User: The target is AbaA: MRSASTEQPSSERPVRHAPPTGVARTTPLTALSRVPWGDIQDSTGSAAAIPLLLHGIAWGDADTARAALDDLRKRICQYGFVTEQATAATVPFLWELAQLPHVTCRARIIELLKAIADARQWESTAAAYPKLLNRRENPVVWERAARQAVRARRGELNRLLAEQDAEIARATTELARVLAE

The starting minibinder is: MEEITREEIREAAEYFARLSDTYLAEPGELDEPIFEFGGTSAYLDGDIFVVRYADGSVRRFRVTR

Structure prediction before any mutation:
Amino acid sequence: MRSASTEQPSSERPVRHAPPTGVARTTPLTALSRVPWGDIQDSTGSAAAIPLLLHGIAWGDADTARAALDDLRKRICQYGFVTEQATAATVPFLWELAQLPHVTCRARIIELLKAIADARQWESTAAAYPKLLNRRENPVVWERAARQAVRARRGELNRLLAEQDAEIARATTELARVLAE
Amino acid sequence: MEEITREEIREAAEYFARLSDTYLAEPGELDEPIFEFGGTSAYLDGDIFVVRYADGSVRRFRVTR
């Protein structure tokens, strides 16, 4: 039994600004505005909501970040399928967020990167059921582009491999194995 | 119009259900008239098998047996 006698409920300042930490100096996600999210698609249609989800992952509390990452995963890698154009466009930002010490779901971001790098569901579908592919769009091309986007930044692994957190280290090792091929 | 058999539809539905199981813990539920794979949905409209893609385009197949 511990007596916790802390006061406080008065003028607790809300966290409506980015914290004045080193994060502000290296401001993550600055390139978000360079992607035409409104002109590309995710599994729900327009990818316009993805920047908001990435912001929630970067600066939300643990519950907010987890919910945002869950929503993002559904939009860009539903049931292991890389969907539409948005997946490849999102990858550089996932790599960026995985490097940030304050992000609470880094291991899960790395797991998502691995799932994207390992995604061959459209390739398999095209081999097994070519009748079912969209004639106007080639999802195999988008799947390959997403895999290549993850691989293009495999140099980022070096910073992650030194992590002390066991979940991050394990996720990084698994991603490194996929990217070594 | 392209054709598809009921057996091909069932095999495709089972294939996509297995992919879902591999990725999710829940077994795929094969619900008439639809099943989904990667943002694409499919259903039966009488004797026509309809596939709707995320871009809004649609393909139709006559079910032949």
């Amino acid at each position: 039994m511990r007596s916790a006698s802390t006061e406080q409920p008065s003028s607790e300042r809300p966290v409506r600004h980015a914290p004045p930490t080193g994060v502000a100096r290296t401001t993550p996600l600055t390139a978000l505005s360079r992607v035409p999210w409104g002109d590309i698609q995710d599994s729900t249609g327009s990818a316009a909501a993805i920047p908001l989800l990435l912001h929630g992952i970067a600066w939300g509390d643990a519950d907010t970040a987890r919910a945002a990452l869950d929503d993002l995963r559904k939009r860009i890698c539903q049931y292991g399928f890389v969907t539409e154009q948005a997946t490849a466009a999102t990858v550089p930002f996932l790599w960026e967020l995985a490097q940030l010490p304050h992000v609470t779901c880094r291991a899960r971001i790395i797991e998502l990167l691995k799932a994207i790098a390992d995604a061959r569901q459209w390739e398999s579908t095209a081999a097994a059921y070519p009748k079912l592919l969209n004639r106007r769009e080639n999802p195999v091309v988008w799947e390959r582009a997403a895999r290549q986007a993850v691989r293009a930044r495999r140099g980022e692994l070096n910073r992650l491999l030194a992590e002390q957190d066991a979940e991050i280290a394990r996720a990084t090792t698994e991603l490194a194995r996929v990217l070594a091929e | 119009m392209e054709e598809i058999t009921r057996e091909e539809i069932r095999e495709a539905a089972e294939y996509f259900a297995r992919l879902s199981d591999t990725y999710l813990a829940e077994p795929g539920e094969l619900d008439e008239p639809i099943f989904e794979f990667g943002g694409t949905s499919a259903y039966l409209d009488g004797d026509i098998f309809v596939v709707r893609y995320a871009d809004g385009s649609v393909r139709r197949f006559r079910v032949t047996r």

Reply: The structures are predicted, and each binding outcome is computed from their interfaces rather than measured.

User: Ala12, in the binder's first helix, rests against the target's Tyr129. What does A12L do?

Reply: It is predicted to destabilize the complex severely, leaving no reliable binding pose. The helix probably sits too close to Tyr129 to fit a leucine. The starting design remains the parent.

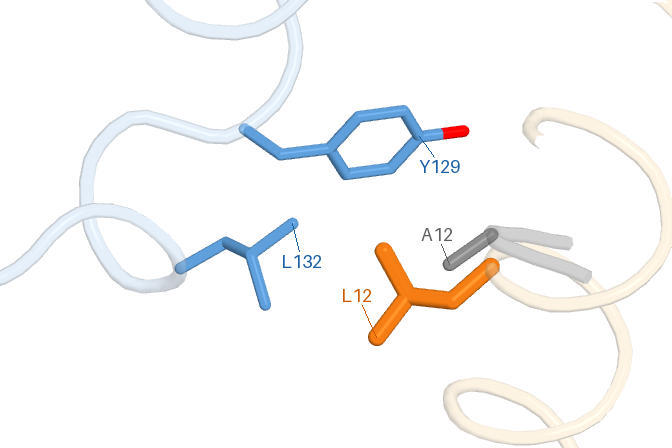
A12L beside target Tyr129 and Leu132, with the old side chain gray, the new one orange and target residues blue. In every panel, a dashed line is a polar contact in that particular model; the text goes by what most predictions agree on, which may be fewer bonds.

User: What about S20N? Ser20, on the same helix, only grazes the target's Tyr79.

Reply: Predicted binding is greatly improved, and this design becomes the parent. Asn20 settles against Tyr79, suggesting that its longer amide side chain reaches a ring that serine hardly can. The gain comes despite a lost hydrogen bond between binder Ser57 and target Asn134.

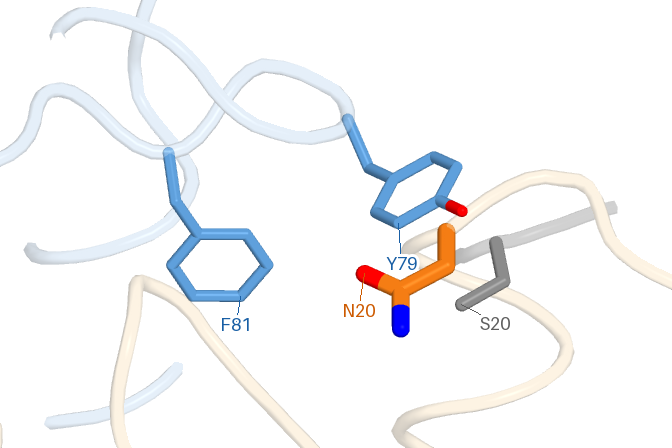
S20N with target Tyr79 and Phe81.

User: Binder Thr22 also brushes the target's Tyr79 from that helix. How does T22K fare?

Reply: The predicted effect is negative, so threonine stays. Lys22 finds no lasting partner, and binder Asn20 loses its contact with Tyr79, which may account for the decline.

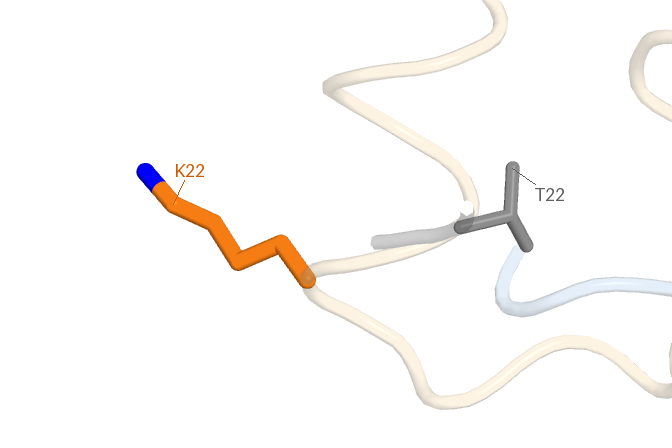
T22K, with the parent overlaid on the new pose and no target residue nearby.

User: And I34V, in the binder's second strand, where Ile34 has no consistent contact with the target?

Reply: This design is less likely to bind, by the model, and is dropped. Val34 makes no regular contact either, so the interface doesn't explain the result.

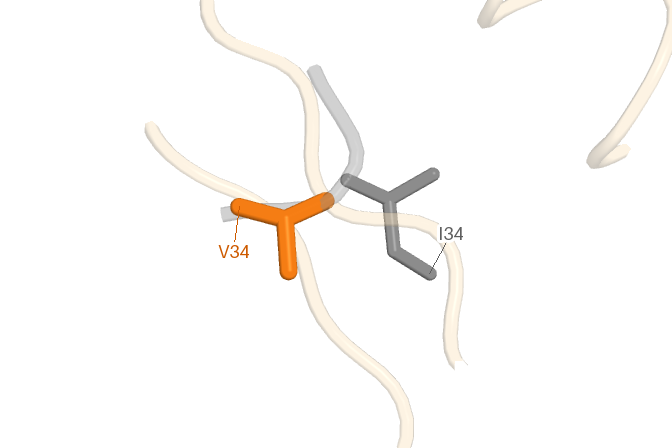
I34V, with no target residue close enough to show.

User: Gly38, in a binder loop, lightly touches target Gln78, Phe81, Thr83 and Trp122. What happens with G38P?

Reply: In this parent it is predicted to be very harmful, and glycine stays. No dependable pose emerges. Proline adds bulk and restricts the backbone, which the loop may not accommodate in this particular design.

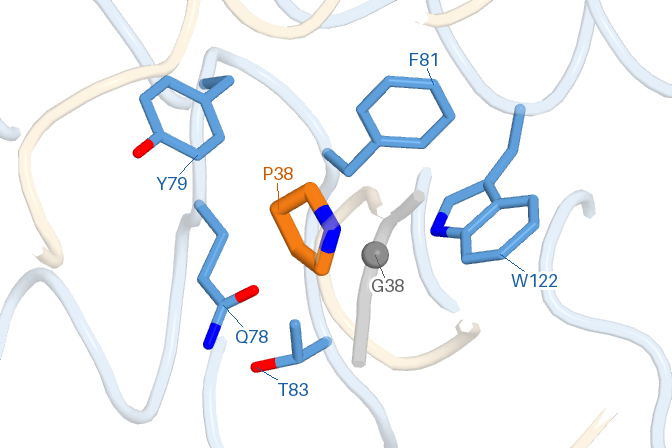
G38P laid onto the parent's pose, with target Gln78, Tyr79, Phe81, Thr83 and Trp122.

User: In the binder's helix, Phe16 lies against target Phe81, Thr125 and Tyr129. What does F16L do?

Reply: Predicted binding is sharply reduced, so the mutation is discarded. The binder can no longer be placed with confidence. Leucine is still hydrophobic, but it probably cannot span those three residues as the broad ring does.

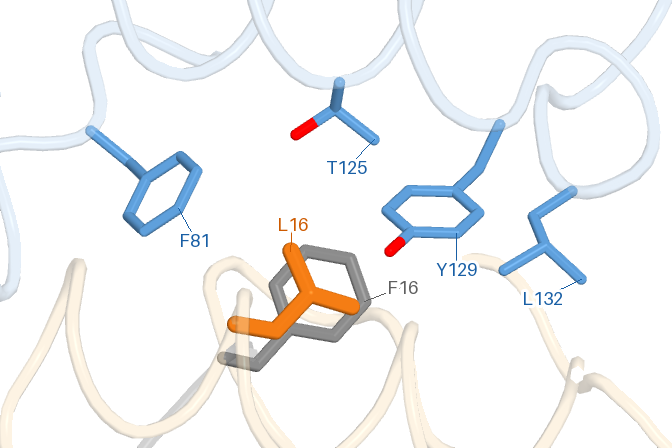
F16L among target Phe81, Thr125, Tyr129 and Leu132.

User: How about G38V, at the loop glycine that skims target Gln78, Phe81, Thr83 and Trp122?

Reply: The predicted effect is strongly negative, and the parent stands. As with proline, the pose is uncertain. In this parent, the loop may have trouble making room for a larger, less flexible residue.

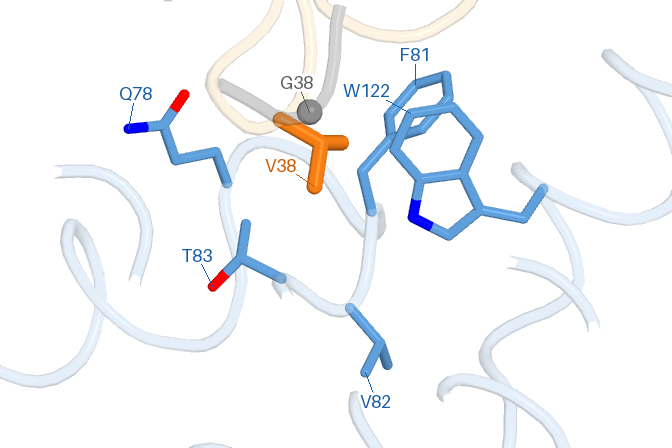
G38V laid onto the parent's pose, with target Gln78, Phe81, Val82, Thr83 and Trp122.

User: Binder Asn20 sits against the target's Tyr79. What comes of N20R?

Reply: By the model, this design is far less likely to bind, so Asn20 is kept. No clear pose is found. Taken with serine, this suggests a preference for intermediate size, with arginine too long or its charge unwelcome.

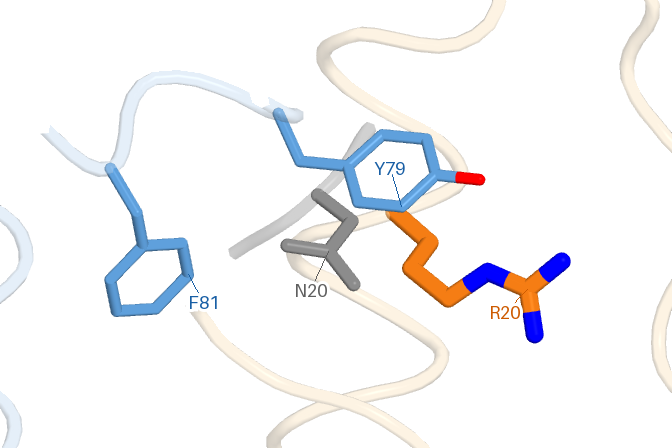
N20R with target Tyr79 and Phe81.

User: Phe35, in the binder's second strand, contacts the target's Leu132. What about F35Y?

Reply: It is predicted to destabilize the complex greatly and is not kept. The binder's placement becomes unreliable. Tyrosine adds only a hydroxyl, but burying that polar group in hydrophobic surroundings without a hydrogen-bond partner could be costly.

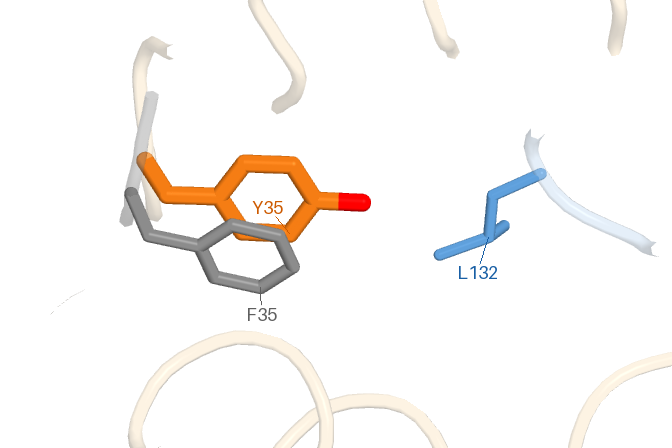
F35Y beside target Leu132.

User: Phe49, in the binder's fourth strand, just reaches the same Leu132. How does F49L turn out?

Reply: The mutation is predicted to be helpful, and it joins S20N in the parent. Leu49 has no persistent target contact, but binder Phe37 now meets Leu132, and binder Ala12 gains a backbone hydrogen bond to target Tyr129. Meanwhile, binder Tyr53 loses its hydrogen bond to the backbone of target Leu133, and binder Asp55 stops packing against target Glu137. The smaller side chain may let its neighbors settle more favorably.

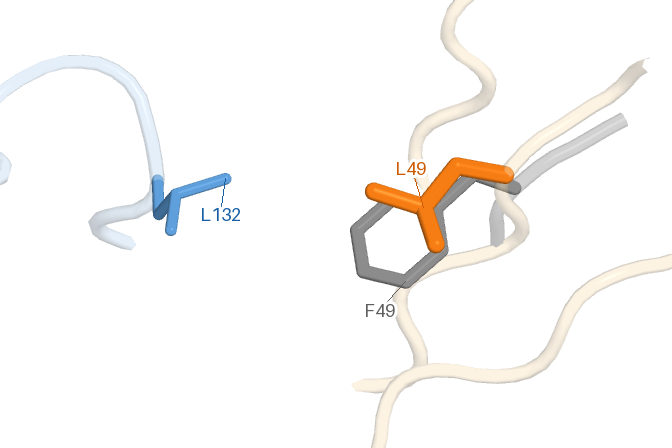
F49L near target Leu132.

User: Arg59, in the binder's fifth strand, hydrogen-bonds to the target backbone at Lys131 and Leu133 and lies against the like-charged Arg135. What does R59K change?

Reply: Predicted binding is essentially unchanged, and the parent keeps arginine. Lys59 retains only the bond to Lys131, while binder Tyr53 regains its bond to Leu133. The close approach of like charges disappears, but so does a salt bridge from binder Glu2 to target Arg135. These gains and losses plausibly cancel.

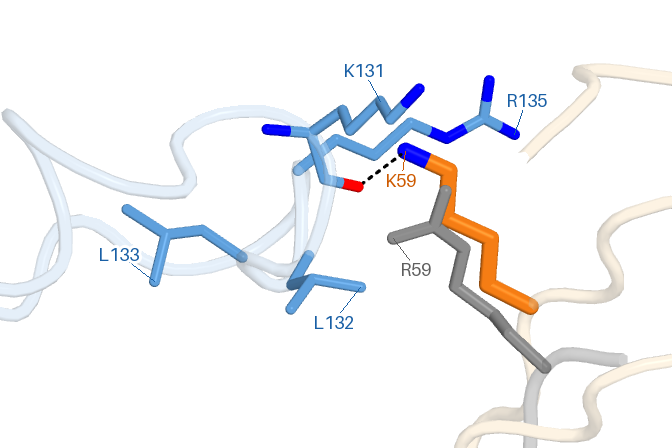
R59K with target Lys131, Leu132, Leu133 and Arg135.

User: Binder Phe37, in the second strand, nestles among target Phe81, Trp122, Thr125 and Leu132. What is the effect of F37I?

Reply: It is predicted to be highly harmful, so Phe37 stays. The design has no convincing pose. A shorter, branched isoleucine probably cannot fill this largely hydrophobic patch or replace the contacts between aromatic rings.

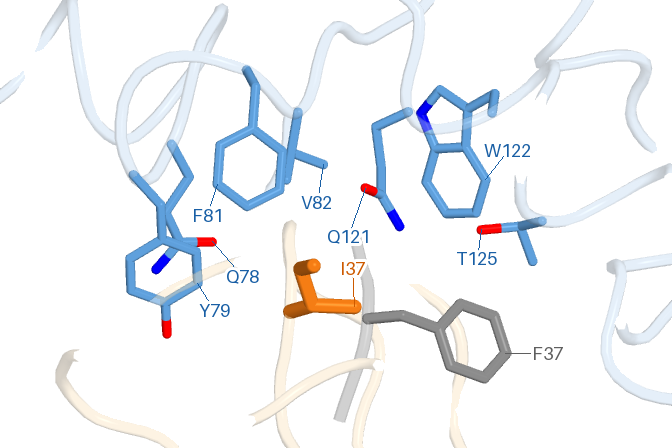
F37I with target Gln78, Tyr79, Phe81, Val82, Gln121, Trp122 and Thr125.

User: In the current parent, the helix residue Thr22 has no sustained target contact. What about T22A?

Reply: This one is predicted to be harmless, though it brings no gain and is not adopted. Ala22 also stays clear of the target. The earlier decline at this position therefore seems to reflect lysine's length or charge more than a need for threonine.

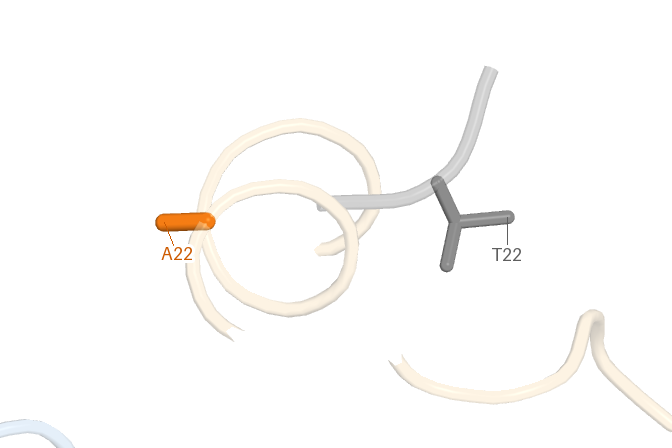
T22A, with the parent overlaid on the new pose and no target residue nearby.

User: Arg65, at the binder's C-terminal end, has no regular partner on the target. How does R65D fare?

Reply: It is predicted to stabilize the complex and is carried forward with S20N and F49L. Asp65 has no regular partner either, so contacts don't explain the gain. One possibility is that a more negative binder suits a site bearing target Lys131, Arg135 and Arg136.

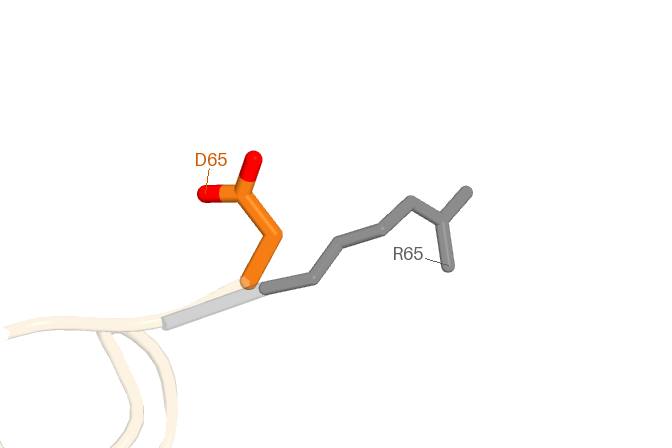
R65D, with no target residue close enough to show.

User: Binder Gly38 now grazes only target Phe81 and Trp122. What does G38P do in this parent?

Reply: Predicted binding is about unchanged, and glycine is retained. Pro38 presses against target Phe81 and Thr83, while binder Phe37 and Tyr53 gain contacts with target Leu133. In exchange, the binder's helix loses hydrogen bonds to target Tyr129 and Ser124, along with packing against Ala128.

The same mutation is predicted to be very harmful in the earlier parent. F49L and R65D together apparently make proline tolerable, though neither can be credited alone.

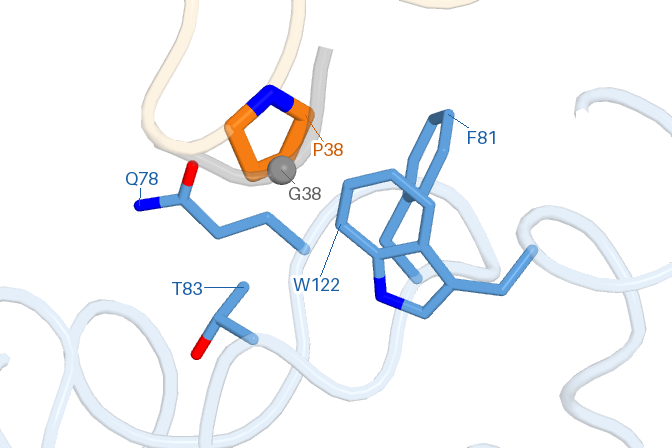
G38P with target Gln78, Phe81, Thr83 and Trp122.

User: Phe61, in the binder's fifth strand, leans on target Lys131 and Leu132. What happens with F61D?

Reply: The predicted effect is strongly negative, and the mutation is rejected. No trustworthy pose remains. Aspartate could in principle pair with the lysine, but the ring probably serves to cover Leu132 and the hydrocarbon part of Lys131, which a small charged group does poorly.

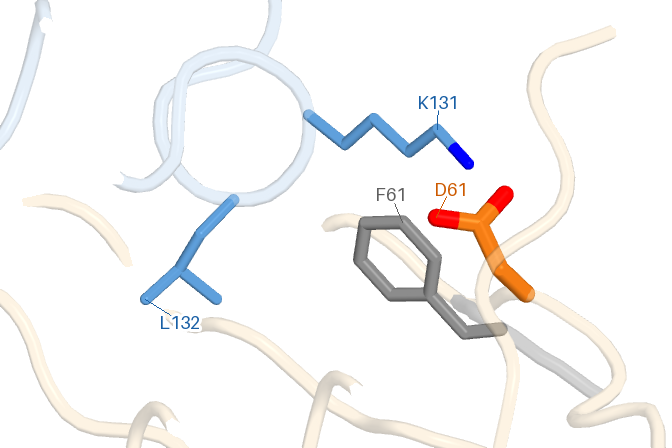
F61D beside target Lys131 and Leu132.

User: Which design is best overall?

Reply: The one combining S20N, F49L and R65D, whose predicted binding is greatly improved over the start: MEEITREEIREAAEYFARLNDTYLAEPGELDEPIFEFGGTSAYLDGDILVVRYADGSVRRFRVTD

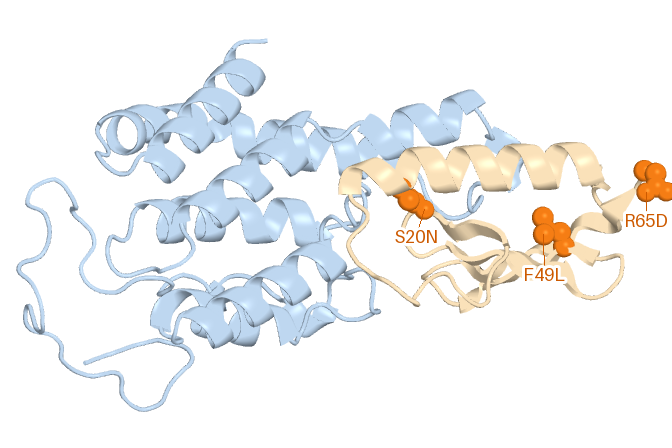
The whole final complex, with the target pale blue, the binder pale orange and the side chains that differ from the start as orange spheres.

User: What does this target want from a binder?

Reply: The predictions favor phenylalanines at binder positions 16, 35, 37 and 61, covering the target surface formed by Phe81, Trp122, Thr125, Tyr129, Lys131 and Leu132. They also favor a small residue at 12, against target Tyr129, and a medium-sized asparagine at 20, against target Tyr79. Leucine at 49 and aspartate at 65 appear to help indirectly.

Around this center, binder Tyr15, Tyr53 and Arg59 hydrogen-bond to the target's backbone, while binder Glu2 and Glu8 pair with target Arg135 and Lys131, respectively. Of these positions only 59 is varied, and lysine does about as well there.

The predictions disfavor leucine at 12, long positive side chains at 20 or 22, and shortening Ile34 to valine. They also weigh against each aliphatic, hydroxyl-bearing or charged replacement tried among the four phenylalanines. Glycine is the safest choice at 38, where tolerance for proline depends on the rest of the binder.